User: I have a minibinder designed against ethanolamine kinase from Sauria. How does it sit on the target?

Target: SSSSSSCRGFDIANHFCEWVYSYAHDEWPFYTASPENYPSREQQLHFIRCYLEEAGGKADPPSPEEQDRLEAKMLLEISRFTLASHFFWGLWSILQAKISTIEFGYLEYAQGRFEAYFQQKARGE

Starting design: MKKSKEEKIEMYKEIAEKYYEELKKMKPKNKDDIAKKFMISMYELFIKLFDEPDNNKKLVRQFLYEIYLLSKSPFFAKFL

Expert: It lays four helices against a mostly helical, hydrophobic surface. Binder helix 1 runs along target Leu107, Gln111, Phe114 and Tyr117, while helix 2 follows the stretch from target Arg80 to Ile99. Helices 3 and 4 reach target Phe10, Trp89 and Trp92. Every structure and outcome here is a model's prediction, plausible but untested by experiment. This design is our template until a mutant improves on it.

User: Binder Tyr12 rests against target Ile94 and Leu107 and hydrogen-bonds to Gln111. What does Tyr12 to Lys do?

Expert: The edit is predicted to be neutral, so the template stays. Lysine still touches target Ile94 and Gln111, without the hydrogen bond or the Leu107 contact. Its long carbon stem probably substitutes for part of the ring.

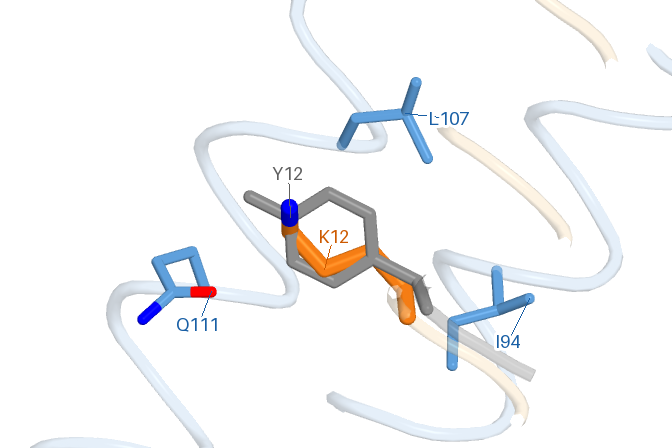
Tyr12 to Lys beside target Ile94, Leu107 and Gln111, with the old side chain gray, the new one orange and target residues blue. Dashes in these pictures mark polar contacts in a single prediction; the discussion ignores those that don't recur across predictions.

User: And Phe46 to Leu? That ring lies against target Leu91, Ile94 and Leu95.

Expert: This mutant is predicted to bind much more weakly, and the model cannot place it reliably. Leucine is hydrophobic too, so the patch likely needs the size or flat shape of the ring.

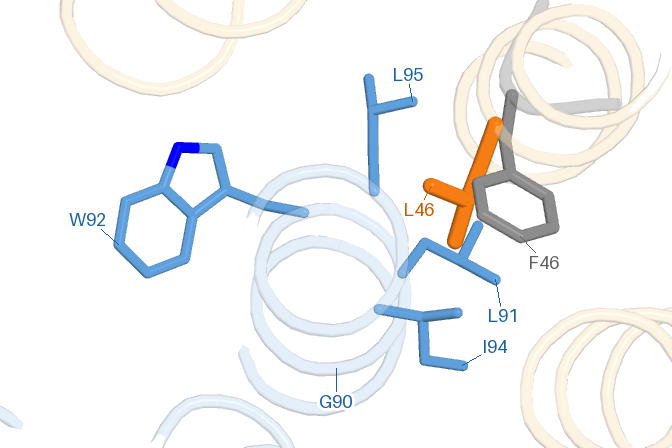
Phe46 to Leu, overlaid on the template's pose, near target Leu91, Ile94 and Leu95.

User: What about Leu69 to Gln, Leu70 to Ser and Phe79 to Leu together? Leu69 has no lasting contact, Leu70 meets target Phe10, and Phe79 meets target Trp92, Ile102 and Tyr106.

Expert: Predicted binding hardly changes. Gln69 stays clear of the target, and Ser70 grazes target Asp11. Leu79 touches target Phe104 and makes backbone hydrogen bonds with Gln96 and Tyr106. This end of the binder seems able to rearrange at little cost.

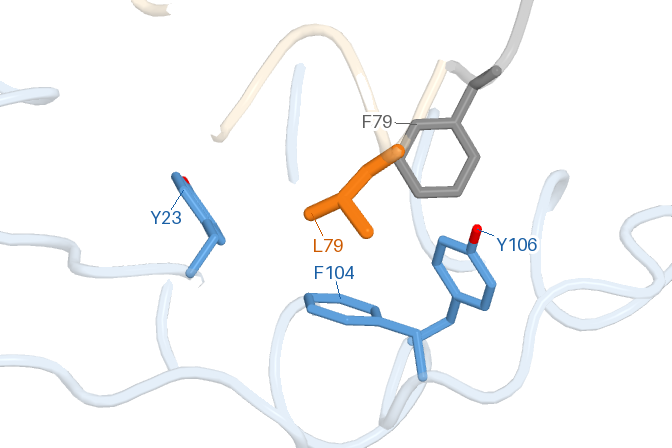
Phe79 to Leu near target Tyr23, Phe104 and Tyr106, with the old binder overlaid on the new pose.

User: Suppose we combine Ile9 to Leu, Tyr19 to Asn and Phe76 to Tyr. Ile9 touches target Ala97, Lys98 and Leu107, Tyr19 touches target Phe114, Tyr117 and Phe118, and Phe76 touches target Trp89 and Trp92.

Expert: The combination is predicted to weaken binding greatly. The binder shifts, Leu9 loses target Leu107, Asn19 only brushes the aromatic cluster, and Tyr76 has no stable partner. Small, polar asparagine plausibly covers those rings poorly, but the three effects cannot be separated.

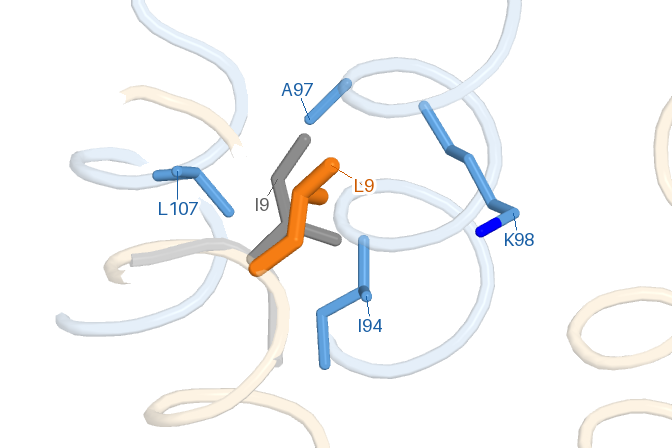
Ile9 to Leu beside target Ile94, Ala97, Lys98 and Leu107.

User: What if the only edit is Ile9 to Trp, at that same spot by target Ala97, Lys98 and Leu107?

Expert: It is predicted to be strongly deleterious. Tryptophan keeps target Ala97 and Lys98 but misses Leu107, as leucine does, and new contacts elsewhere do not compensate. Isoleucine's compact, branched shape may fit this niche particularly well.

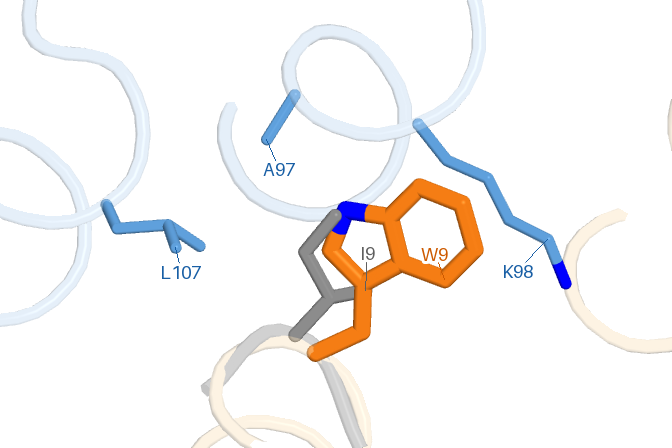
Ile9 to Trp beside target Ala97, Lys98 and Leu107.

User: Met39 nestles against target Leu83, Ala84 and Phe87. How does Met39 to Arg fare?

Expert: It is predicted to bind more weakly. Arginine keeps those neighbors and adds a hydrogen bond to target Tyr117, but binder Lys29 and Asp33 lose their hold on target Arg80, including a salt bridge. A charge in this oily site probably costs more than the hydrogen bond returns.

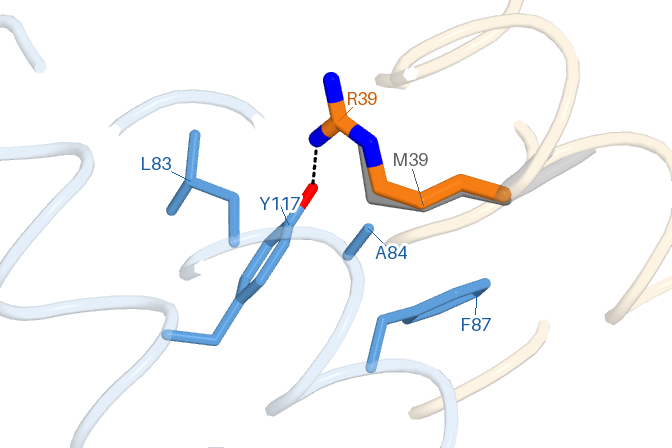
Met39 to Arg among target Leu83, Ala84, Phe87 and Tyr117.

User: Consider Ile34 to Val, Tyr43 to Asp and Leu64 to Lys. Ile34 contacts target Phe81, Tyr43 contacts target Phe87 and Leu91, and Leu64 contacts target Trp92.

Expert: Predicted binding is far weaker, and no dependable pose emerges. Two hydrophobic contacts are exchanged for charges, which are costly to bury. That is a likely cause, though no single edit can be blamed.

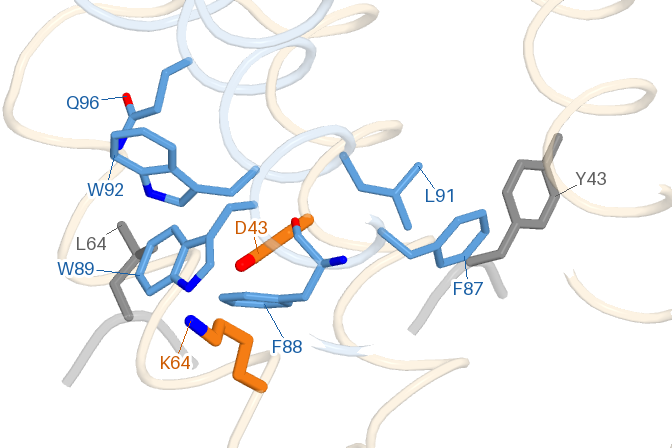
Leu64 to Lys and Tyr43 to Asp, overlaid on the template's pose, near target Phe87, Leu91 and Trp92.

User: What happens with Phe79 to Ser alone, replacing the ring by target Trp92, Ile102 and Tyr106?

Expert: The prediction is essentially unchanged. Serine only skims those residues and target Gln96, while binder Phe75 picks up target Trp89 and Trp92. The ring at 79 appears dispensable, perhaps because its neighbor can cover for it.

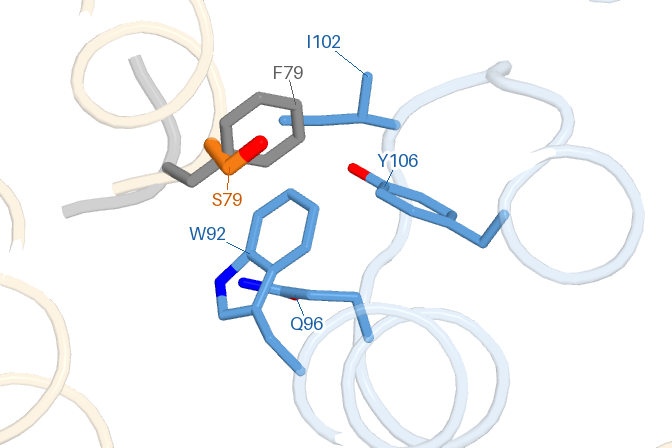
Phe79 to Ser beside target Trp92, Gln96, Ile102 and Tyr106.

User: Then what of Val60 to Ala, Phe75 to Asp and Phe76 to Pro? Val60 grazes target Ile99, Phe75 meets target Tyr23 and Phe104, and Phe76 meets target Trp89 and Trp92.

Expert: Together they are predicted to be neutral. Ala60 lightly touches target Leu95, Gln96 and Ile99, and neither Asp75 nor Pro76 holds a contact. Binder Phe63 gains target Trp92. Tolerating the loss of both rings suggests that helix 4 contributes little.

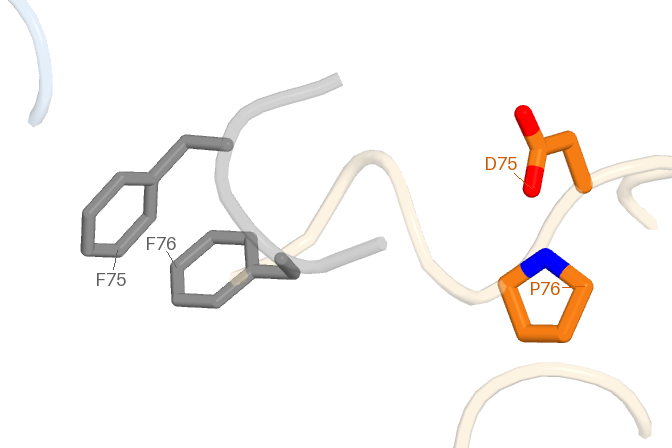
Phe76 to Pro and Phe75 to Asp, with the old binder overlaid on the new pose and no target residue close enough to draw.

User: How about Tyr19 to Met, Met39 to Leu and Phe46 to Ile? The originals cover target Phe114, Tyr117 and Phe118; Leu83, Ala84 and Phe87; and Leu91, Ile94 and Leu95, respectively.

Expert: This set is predicted to weaken binding sharply, leaving the binder's position uncertain. Losing the ring at 46 is a suspect, given the result with leucine there, but this mutant does not isolate it.

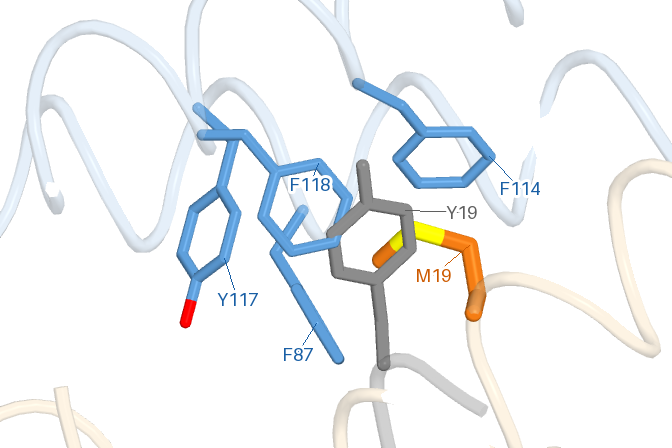
Tyr19 to Met near target Phe87, Phe114, Tyr117 and Phe118.

User: What does Phe76 to Tyr do by itself, next to target Trp89 and Trp92?

Expert: It is predicted to be neutral. Tyrosine leaves the tryptophans and brushes target Asp11, and binder Leu70 loses target Phe10. The earlier drop with Tyr76 therefore more likely involves Leu9 or Asn19.

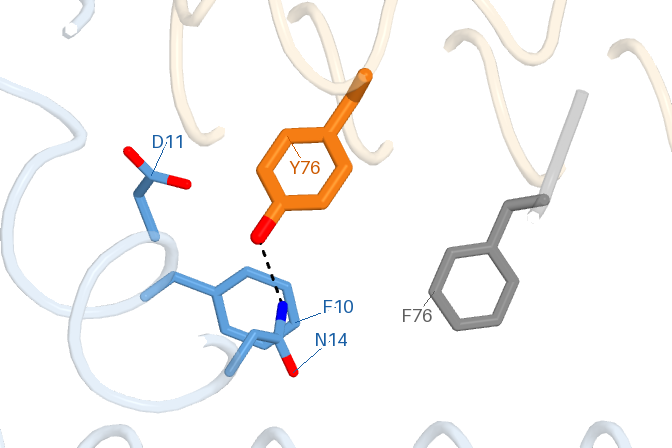
Phe76 to Tyr near target Phe10, Asp11 and Asn14, with the old binder overlaid on the new pose.

User: Glu22 only just reaches target Lys121. What about Glu22 to Thr?

Expert: Binding is predicted to stay about level. Threonine makes the same faint contact, so the opposite charges apparently add little at this edge.

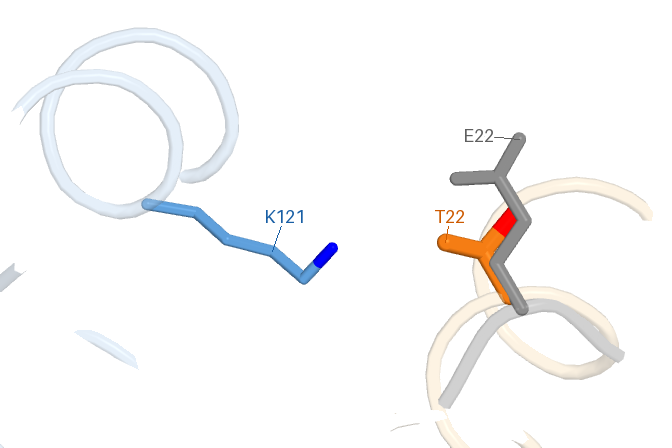
Glu22 to Thr beside target Lys121.

User: Take Lys8 to Trp, Leu23 to Lys and Leu70 to Ile. The old residues touch target Leu107, Phe87 and Phe10, in that order.

Expert: The trio is predicted to be highly deleterious, with no trustworthy placement on the target. Added bulk at 8 or a charge beside target Phe87 could be responsible. Position 70 seems less likely, since it tolerates serine in another mutant.

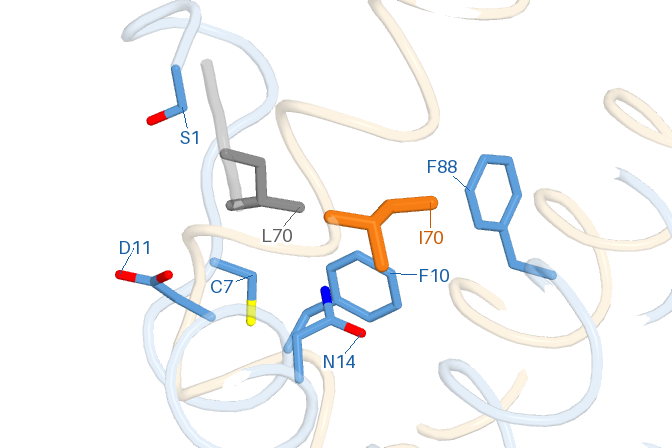
Leu70 to Ile, overlaid on the template's pose, near target Cys7, Phe10, Asp11 and Phe88.

User: And Tyr19 to Met on its own, against target Phe114, Tyr117 and Phe118?

Expert: This mutant is predicted to bind more tightly and becomes the template. Methionine keeps all three rings and adds target Phe87, while binder Ile15 gains target Phe114. A flexible, sulfur-bearing chain probably settles among the rings better than rigid tyrosine or short, polar asparagine. The earlier loss with Met19 now points toward the edits at 39 and 46.

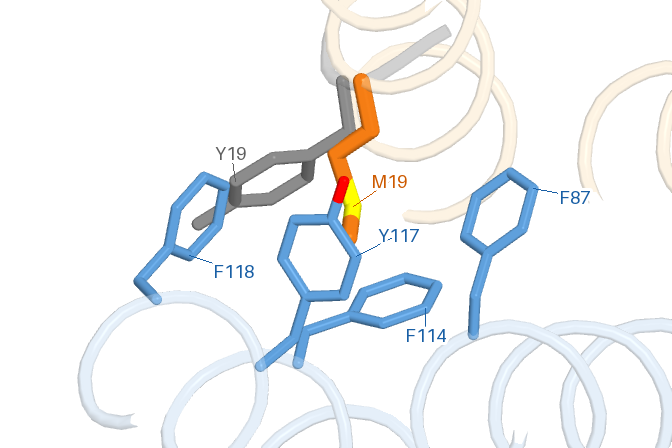
Tyr19 to Met among target Phe87, Phe114, Tyr117 and Phe118.

User: In this template, Leu23 lightly touches target Phe87 and Tyr117. What does Leu23 to Met do?

Expert: It is predicted to be neutral, so Leu23 stays. Methionine sits more fully against both rings, and the contacts do not explain why that brings no gain.

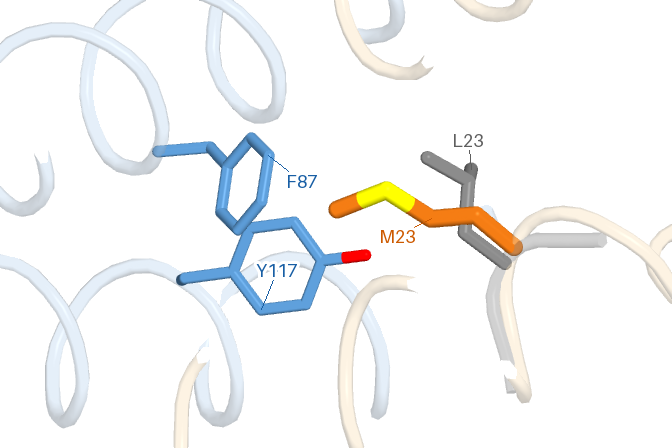
Leu23 to Met beside target Phe87 and Tyr117.

User: What about Tyr12 to Ala, Met19 to Tyr and Pro53 to Phe? Tyr12 holds target Ile94, Leu107 and Gln111, Met19 sits among the four target rings, and Pro53 meets target Lys98 and Ile99.

Expert: These edits are predicted to weaken binding. Ala12 retains only target Ile94, Tyr19 lacks target Phe87, and Phe53 keeps proline's partners. Undoing Met19 probably contributes, and shortening residue 12 may too.

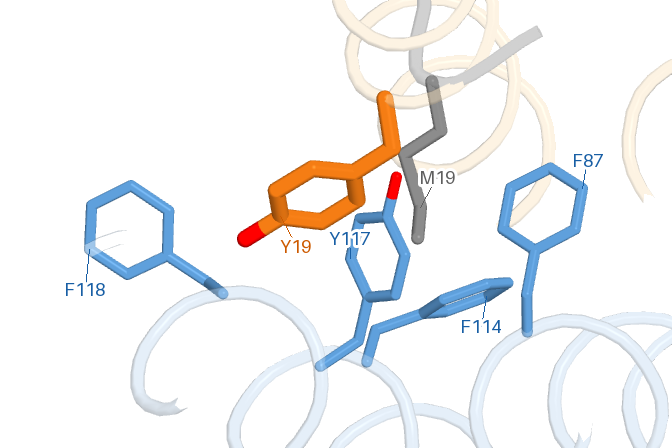
Met19 to Tyr among target Phe87, Phe114, Tyr117 and Phe118.

User: And Tyr12 to Lys, Ile34 to Glu and Pro53 to Ala? Tyr12 and Pro53 have those same partners, and Ile34 touches target Ser6 and Phe81.

Expert: They are predicted to strengthen binding, and all three enter the template. Lys12 touches target Ile94 and hydrogen-bonds to Gln111. Glu34 hydrogen-bonds to target Ser6 while staying against Phe81, and Ala53 keeps target Lys98. The new polar contact may help, as may replacing a helix-straining proline. Lys12 alone is predicted to be neutral in the starting design, but the credit here cannot be divided.

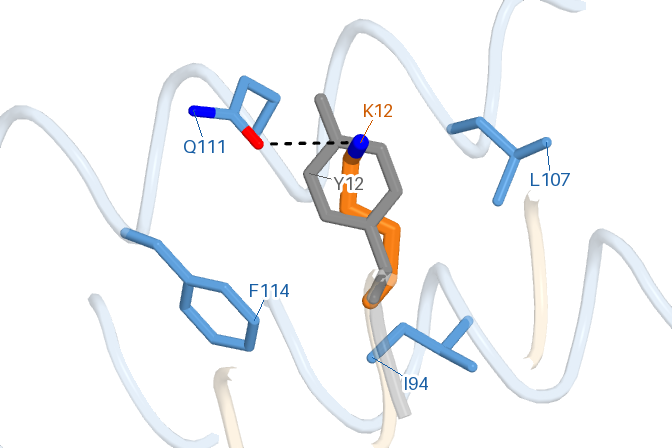
Tyr12 to Lys beside target Ile94, Leu107, Gln111 and Phe114.

User: From there, what about Met26 to Phe, Glu34 to Ala and Leu80 to Glu? Met26 grazes target Lys121, Glu34 meets target Ser6 and Phe81, and Leu80 rests on target His15.

Expert: This mutant is predicted to bind far more weakly. Phe26 skims target Arg80 and Lys121, Ala34 keeps target Phe81 but loses the hydrogen bond, and Glu80 makes no lasting contact. The binder shifts, and helix 1 loses contacts with target Ala97, Phe114 and Phe118. That displacement may explain the loss, though which edit drives it is unclear.

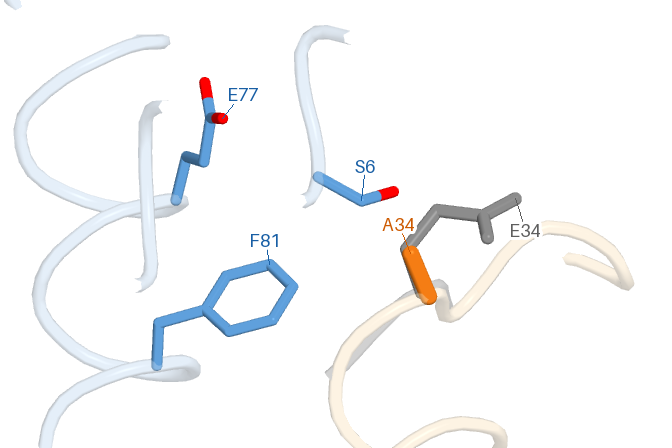
Glu34 to Ala near target Ser6, Glu77 and Phe81.

User: Which design comes out best overall?

Expert: The template carrying Tyr12 to Lys, Tyr19 to Met, Ile34 to Glu and Pro53 to Ala. It is predicted to bind more tightly than the starting design, with a confidently modelled interface in which helix 4 now lies by target His15, Phe47 and Tyr51.

Final design: MKKSKEEKIEMKKEIAEKMYEELKKMKPKNKDDEAKKFMISMYELFIKLFDEADNNKKLVRQFLYEIYLLSKSPFFAKFL

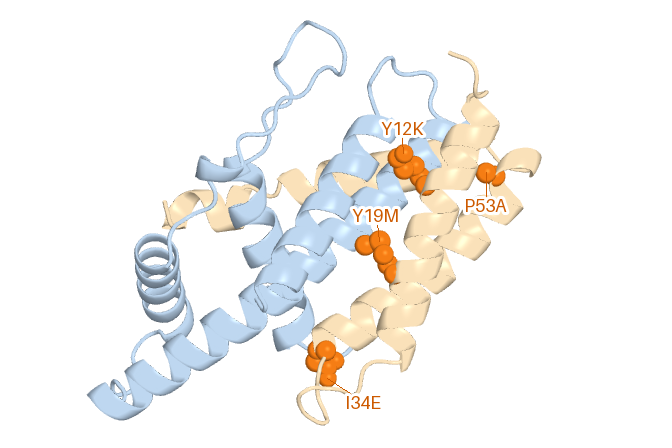
The final complex, with the target pale blue, the binder pale orange and the side chains that differ from the start as orange spheres.

User: So what does this target want from a binder?

Expert: The predictions favor closely fitted hydrophobic side chains on binder helices 1 and 2. The clearest preferences are branched Ile9 by target Ala97 and Leu107, flexible Met19 among target Phe87, Phe114, Tyr117 and Phe118, uncharged Met39 by target Leu83 and Ala84, and aromatic Phe46 over target Leu91, Ile94 and Leu95.

On evidence from combined edits only, they also favor hydrophobic residues at binder positions 23, 43 and 64, and the grouping of Lys12, Glu34 and Ala53, which offers hydrogen bonds to target Gln111 and Ser6. Binder positions 22, 75, 76 and 79 look tolerant, at least in the starting design. The predictions argue against enlarging residue 9, shrinking residue 46 or placing charge on the hydrophobic face, even when it gains a hydrogen bond.